Nanobody variants against Janthinobacterium protein YqjC

The target is protein YqjC from Janthinobacterium: MNLLSKTALTLLLAAACVGASAADTRLAGCAAKRESIRSELQQAQEQGLSDKVAGLTRALDEVNAHCRDNALVERHNKKVLKAQAKVNQTERSLRLAQEANKEPKKIAKLEGKLEKARAELAALQAQQP

The starting nanobody, numbered sequentially along its chain: QVQLQESGGGLVQPGGSLRLSCAASGFTISDASMSWVRQAPGEGREWVSFISASKGLKWYADSVKGRFTIARDNVKNTLYLLMDSLKSDDTAVYYCAKVDSSGQSLVFFYWGQGTQVTVSS

Computed backbone of the complex, before any changes:
């Protein structure tokens, strides 16, 4: 999966900490928010969606002007990114084990690791430093 | 559409117990990962507990481990937080949340309105 596909999915709106009521993407770290917007912007440009390009350009300008990190938010964002990477790695390991028809105990162990990794990611994203 | 309604909060003395409920509609609660979080006045949000969709595995923040229990009732489509040995530090608005993990490690939360728990002597 490439960065454009990853960032286009939803990181702009809710990735960090929030369903509709709880968080915006400012809490996930400014660098991650900028990258997500840039990736969506590239997709919108490639698809010729001029209204979406204008909206995303405005959103990027707003992040550049007003999004601020501090030490607590930066440390929190690094934990979130590390937890996300662990989920991605565990999902890949499970998929490969399933495709190789590994024994049921191996599959069940990887499923448990994946559930734990997802719980850790969700707990971090529910925090609001 | 996903809706979550918390209830069961109230005023309780230290050492007391409460059971919070979260009535879910718009989805089957056993098909979703669910979480409790809390927020005290002037503080950031603190994650409290998580229950997984598939196996119903449960996790707790260290601050509540051994005192709180997350549970769900699939017949009533309701999530619970059983709180024992309550302390003044547990005073907060408690929210339940549906955790939506798209296949890309992205996590979205659908939140309820919250229920107030106040622990004071």

None of these binders has been made or assayed, so every structure and binding effect described is a prediction.

1. The first variant is p.Phe50Met + p.Phe108Lys. Binder Phe50 in CDR2 rests against target Ala119 and Ala122, while Phe108 in CDR3 has no lasting contact with the target. The variant ranks better and becomes the parent sequence. Met50 covers the same alanines, Lys108 also stays unengaged, and the pose shifts, with binder Val107 leaving target Leu121. These contacts do not explain the gain, and neither edit can be credited alone.

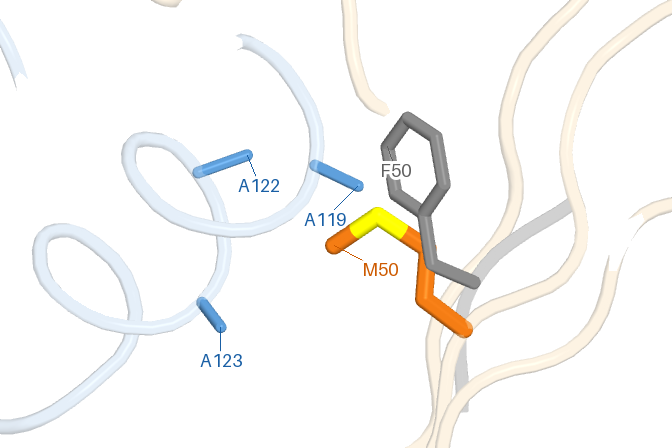
The p.Phe50Met edit beside target Ala119, Ala122 and Ala123, with the old side chain gray, the new one orange and target residues blue. The close-ups each come from a single predicted structure, whose polar contacts are dashed; the text follows the consensus of the predictions, so the two can differ.

2. In p.Ser52Arg + p.Ser105Phe, the binder gives up a CDR2 serine that hydrogen-bonds to target Glu115 and a CDR3 serine that grazes target Arg26 and Gln84. The result is far inferior by the score. No reliable pose emerges. Although arginine could pair with glutamate, it may be too long for a spot where serine already reaches.

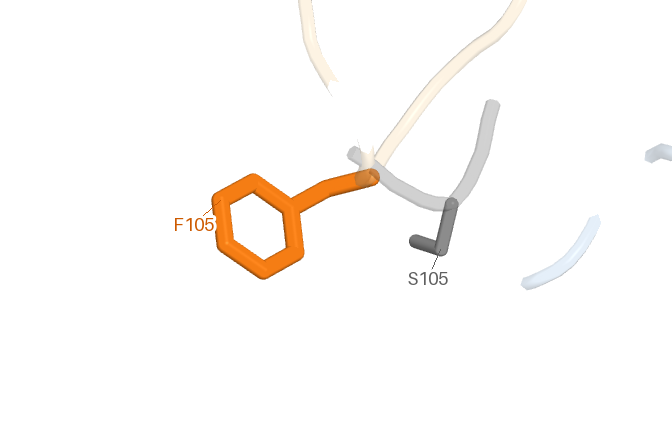
The p.Ser105Phe edit, overlaid on the parent pose, with no target residue near enough to draw.

3. Two aromatic residues change in p.Trp59Ile + p.Phe109Gln. Trp59 in CDR2 lies across target Glu115, Lys116 and Ala119, and Phe109 in CDR3 covers target Ala122, Gln125 and Ala126. This variant ranks worse. It cannot be placed with confidence, plausibly because the small alanines leave a flat stretch of helix that broad rings cover well.

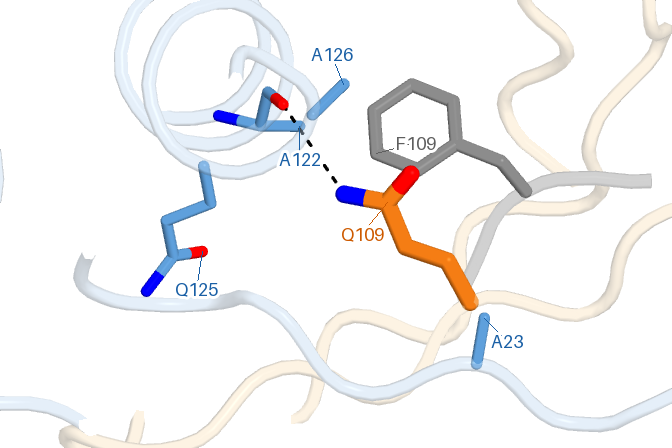
The p.Phe109Gln edit among target Ala23, Ala122, Gln125 and Ala126.

4. The variant p.Leu106Tyr + p.Phe109Ile alters CDR3, where Leu106 brushes target Ala23 and Thr25 and Phe109 sits on target Ala122, Gln125 and Ala126. It ranks far worse than the parent sequence. Its pose is uncertain, and either the lost ring at 109 or the added bulk at 106 could be responsible.

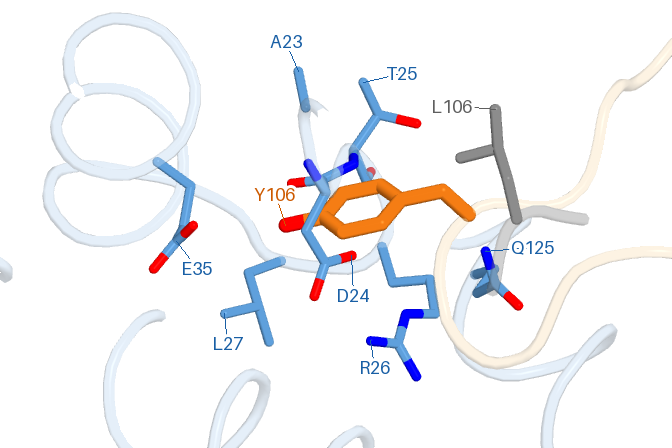
The p.Leu106Tyr edit, overlaid on the parent pose, near target Ala23 through Leu27, Glu35 and Gln125.

5. Next is p.Met50Phe + p.Trp59Ile + p.Ser101Glu. Binder Met50 meets target Ala119 and Ala122, Trp59 spans target Glu115, Lys116 and Ala119, and Ser101 in CDR3 just reaches target Arg118. The ranking is essentially unchanged. In a shifted pose, Phe50 keeps both alanines, Ile59 keeps only Ala119, and Glu101 skims Arg118 and Ala122. Binder Leu57 now leans on target Lys116, which may offset the smaller side chain at 59. The edits are not carried forward.

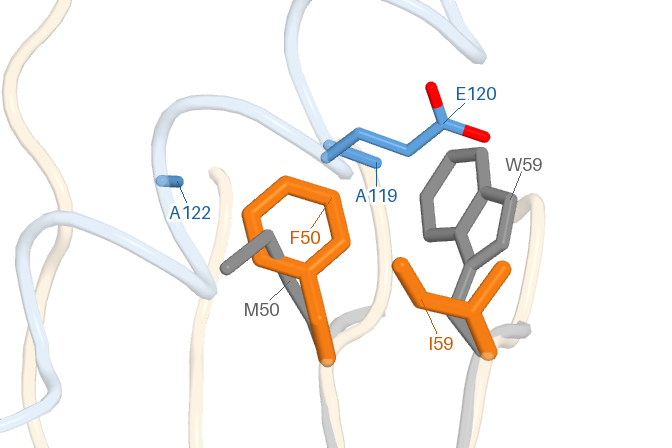
The p.Trp59Ile and p.Met50Phe edits by target Ala119, Glu120 and Ala122, with the parent overlaid on the new pose.

6. With p.Met50Val + p.Phe109Ile, beta-branched residues replace the methionine on target Ala119 and Ala122 and the phenylalanine on target Ala122, Gln125 and Ala126. The modelled interface deteriorates sharply. There is no trustworthy pose to inspect. Both replacements are hydrophobic, which suggests that this surface also requires reach and a suitable shape.

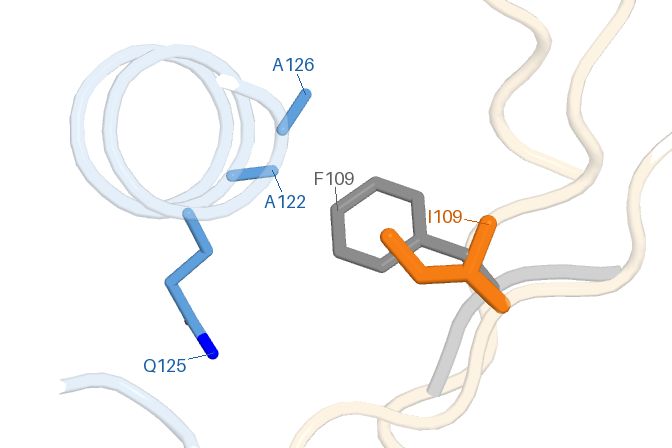
The p.Phe109Ile edit, overlaid on the parent pose, against target Ala122, Gln125 and Ala126.

7. The edits p.Leu57Tyr + p.Leu106Gln + p.Phe109Trp come together. Leu57 in CDR2 has a glancing contact with target Glu115, as Leu106 does with target Ala23 and Thr25, while Phe109 presses on target Ala122, Gln125 and Ala126. By the score, the combination is far inferior. The binder finds no dependable placement, so the effects of two larger aromatics cannot be separated from that of a polar residue at 106.

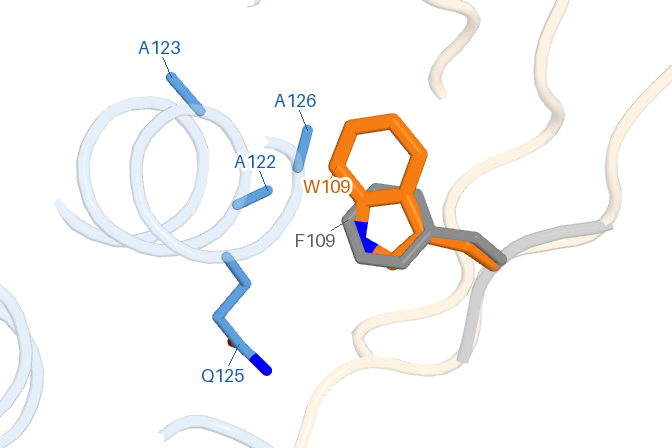
The p.Phe109Trp edit, overlaid on the parent pose, beside target Ala122, Ala123, Gln125 and Ala126.

8. In p.Trp59Tyr + p.Val99Ile, the ring over target Glu115, Lys116 and Ala119 shrinks, and a CDR3 valine that scarcely reaches target Ala122 grows by one carbon. The variant ranks worse. Ile99 settles against Ala122, but Tyr59 retains only Ala119. The coverage lost at 59 probably outweighs the closer fit at 99.

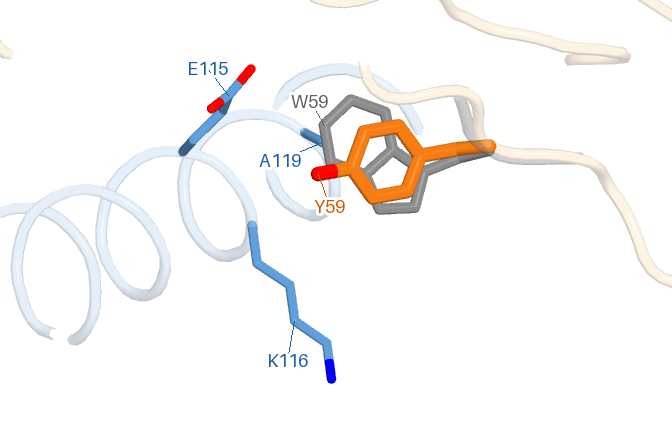
The p.Trp59Tyr edit by target Glu115, Lys116 and Ala119, with the parent overlaid on the new pose.

9. The variant p.Ala53Lys + p.Leu57His + p.Ser105Glu changes the rim of the interface. Ala53 and Leu57 in CDR2 lightly touch target Glu115, and Ser105 lightly touches target Arg26 and Gln84. It ranks about level with the parent sequence, which is retained. His57 rests on Glu115 and hydrogen-bonds to it, while Lys53 only grazes that residue and Glu105 grazes target Gln84 and Gln125. An exposed hydrogen bond may gain little over the bonds to water that it replaces.

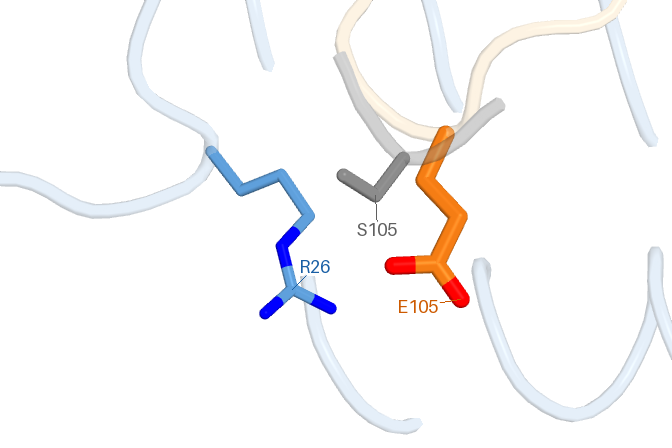
The p.Ser105Glu edit near target Arg26, with the parent overlaid on the new pose.

10. The set p.Ser52Thr + p.Ser105Val + p.Phe109Ile replaces the serine bonded to target Glu115, the serine near target Arg26 and Gln84, and the ring on target Ala122, Gln125 and Ala126. A large deterioration of the modelled interface follows. The pose is unresolved. All three variants with Ile109 fare similarly, which points toward the missing ring, although none isolates that edit.

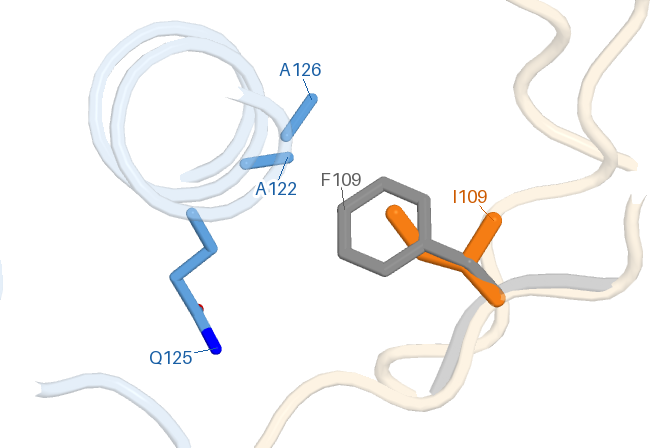
Target Ala122, Gln125 and Ala126 around p.Phe109Ile, overlaid on the parent pose.

11. In p.Trp59Tyr + p.Ser105Phe + p.Val107Ile, the edits fall on the tryptophan over target Glu115, Lys116 and Ala119, the serine near target Arg26 and Gln84, and a CDR3 valine against target Ala122 and Gln125. The score hardly moves, and the parent sequence stays. Tyr59 holds Lys116 and Ala119, and Phe105 remains peripheral. Ile107 adds target Leu121 and a hydrogen bond from its own backbone to Gln125, perhaps balancing the smaller ring at 59.

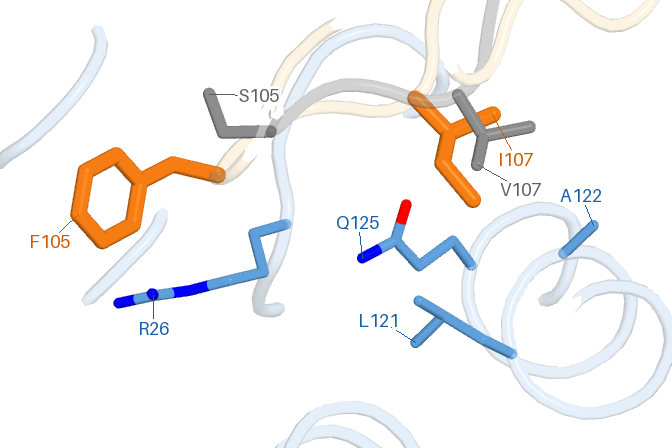
The p.Val107Ile and p.Ser105Phe edits with target Arg26, Leu121, Ala122 and Gln125.

12. The same three binder residues, with the same initial contacts, change in p.Trp59Tyr + p.Ser105Met + p.Val107Leu. This variant is inferior to the parent sequence by the score. Leu107 reaches target Leu121, Ala122 and Gln125 without the backbone hydrogen bond, Met105 brushes target Arg26, and Tyr59 holds only target Ala119. Target Lys116 may matter here: variants 8 and 12 lose that contact and fall, whereas variants 5 and 11 keep it covered and hold level.

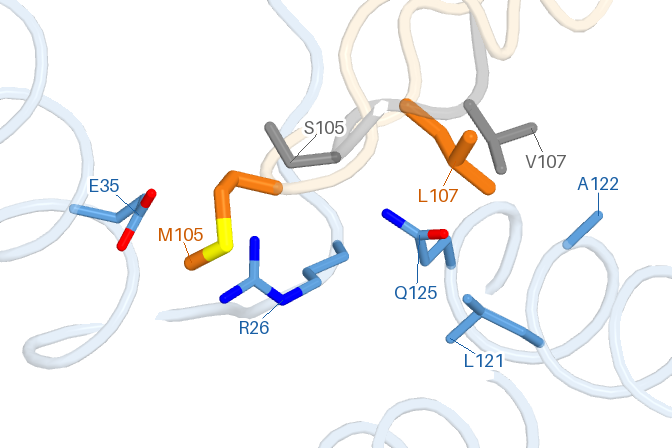
The p.Val107Leu and p.Ser105Met edits with target Arg26, Glu35, Leu121, Ala122 and Gln125.

13. The variant p.Ala53Ile + p.Leu57Pro + p.Phe109Val alters two CDR2 residues at the edge of target Glu115, along with the ring on target Ala122, Gln125 and Ala126. It ranks far worse. No convincing pose is predicted. Valine is probably too small to replace the ring, and proline may also distort CDR2.

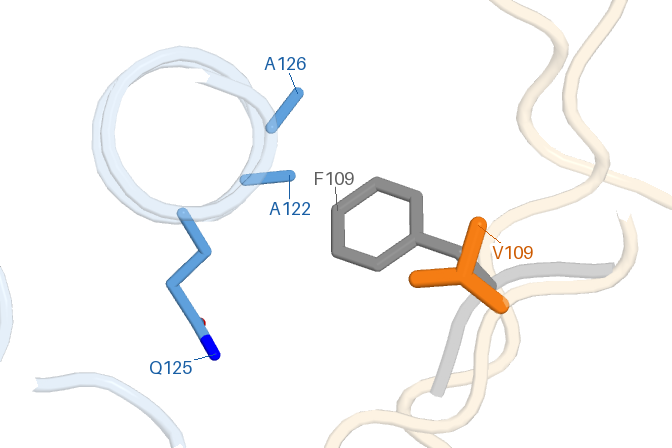
The p.Phe109Val edit, overlaid on the parent pose, facing target Ala122, Gln125 and Ala126.

14. In p.Met50Phe + p.Lys55His + p.Val107Pro, the outgoing residues are Met50 on target Ala119 and Ala122, Lys55 of CDR2 in faint contact with target Glu115, and Val107 on target Ala122 and Gln125. The modelled interface improves, and this becomes the parent sequence. Phe50 keeps both alanines, His55 lies against Glu115 and hydrogen-bonds to it through side chain and backbone, and Pro107 meets target Leu121 and Gln125. In the framework, Val37 gains target Ala126 and the Trp47 backbone bonds to target Gln127. A closer fit around Glu115 and a stiffer CDR3 are plausible causes, but no edit is isolated.

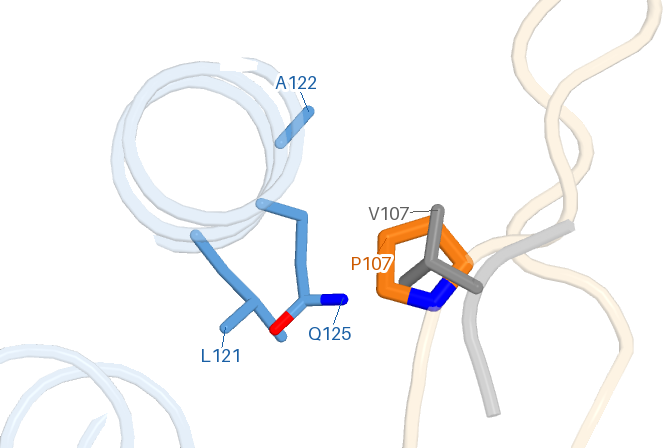
The p.Val107Pro edit by target Leu121, Ala122 and Gln125, with the previous parent overlaid on the new pose.

15. The single edit p.Phe109Trp enlarges the ring lying on target Ala122, Gln125 and Ala126. The variant is far superior by the score and is carried forward. Trp109 keeps all three contacts and adds a hydrogen bond to Gln125. The pose shifts, and the backbone of binder Arg45 gains a bond to target Gln128. The indole likely helps by combining a wider face with a hydrogen-bond donor. Variant 7 contains the same edit, so its poor ranking probably reflects its other edits or its different parent sequence.

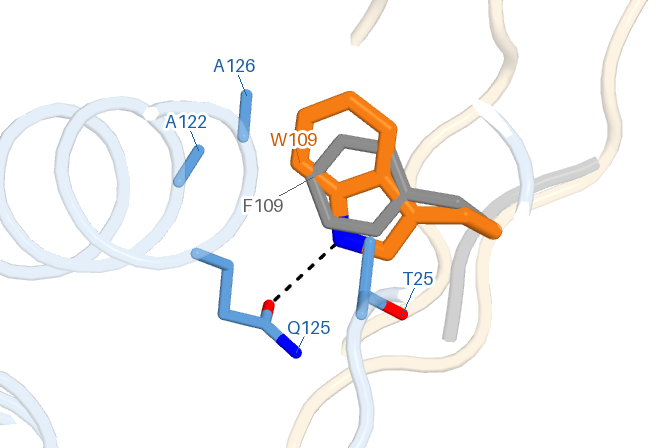
The p.Phe109Trp edit by target Thr25, Ala122, Gln125 and Ala126, with the previous parent overlaid on the new pose.

Variant 15 is the best overall, ranking far better than the start, with a confidently predicted interface. It carries p.Lys55His + p.Val107Pro + p.Phe108Lys + p.Phe109Trp, and position 50 is back to phenylalanine.

Its sequence is: QVQLQESGGGLVQPGGSLRLSCAASGFTISDASMSWVRQAPGEGREWVSFISASHGLKWYADSVKGRFTIARDNVKNTLYLLMDSLKSDDTAVYYCAKVDSSGQSLPKWYWGQGTQVTVSS

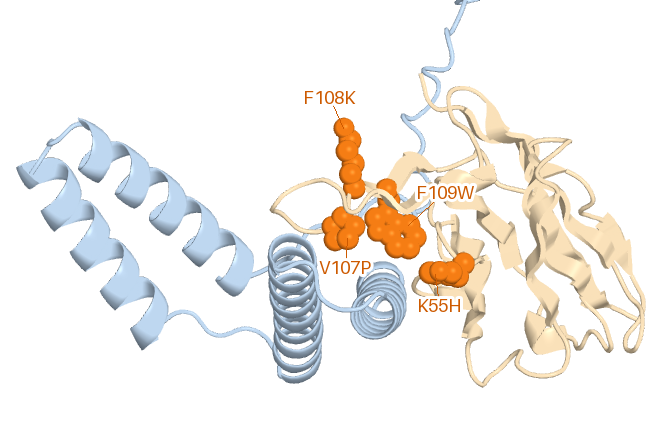
The whole final complex, with the target pale blue, the binder pale orange and side chains that differ from the start as orange spheres.

The predictions favor a binder that covers the target's alanine-rich helical face, from Glu115 to Ala126, with broad rings and forms hydrogen bonds near both ends. The clearest preference is for an aromatic at binder position 109, ideally tryptophan. Phenylalanine or methionine at 50 suits target Ala119 and Ala122, and tryptophan at 59 extends the coverage to target Lys116.

In the best model, the compact polar side chains of binder Ser52 and His55 bond to target Glu115, nonpolar Pro107 meets target Leu121 and Gln125, and Leu106 reaches target Val80 and Gln84. The framework also takes part, with Val37 and Trp47 on target Ala126, Arg45 bonding around the end of the helix, and Trp111 against target Ala22 and Ala23.

The predictions disfavor smaller, nonaromatic residues at binder position 109 and edits at 59 that leave target Lys116 uncovered. Replacing binder Ser52 or Leu106 also looks risky, although all these cautions rest on combined edits. Changes at binder positions 53 and 105 show no predicted benefit in the combinations tried.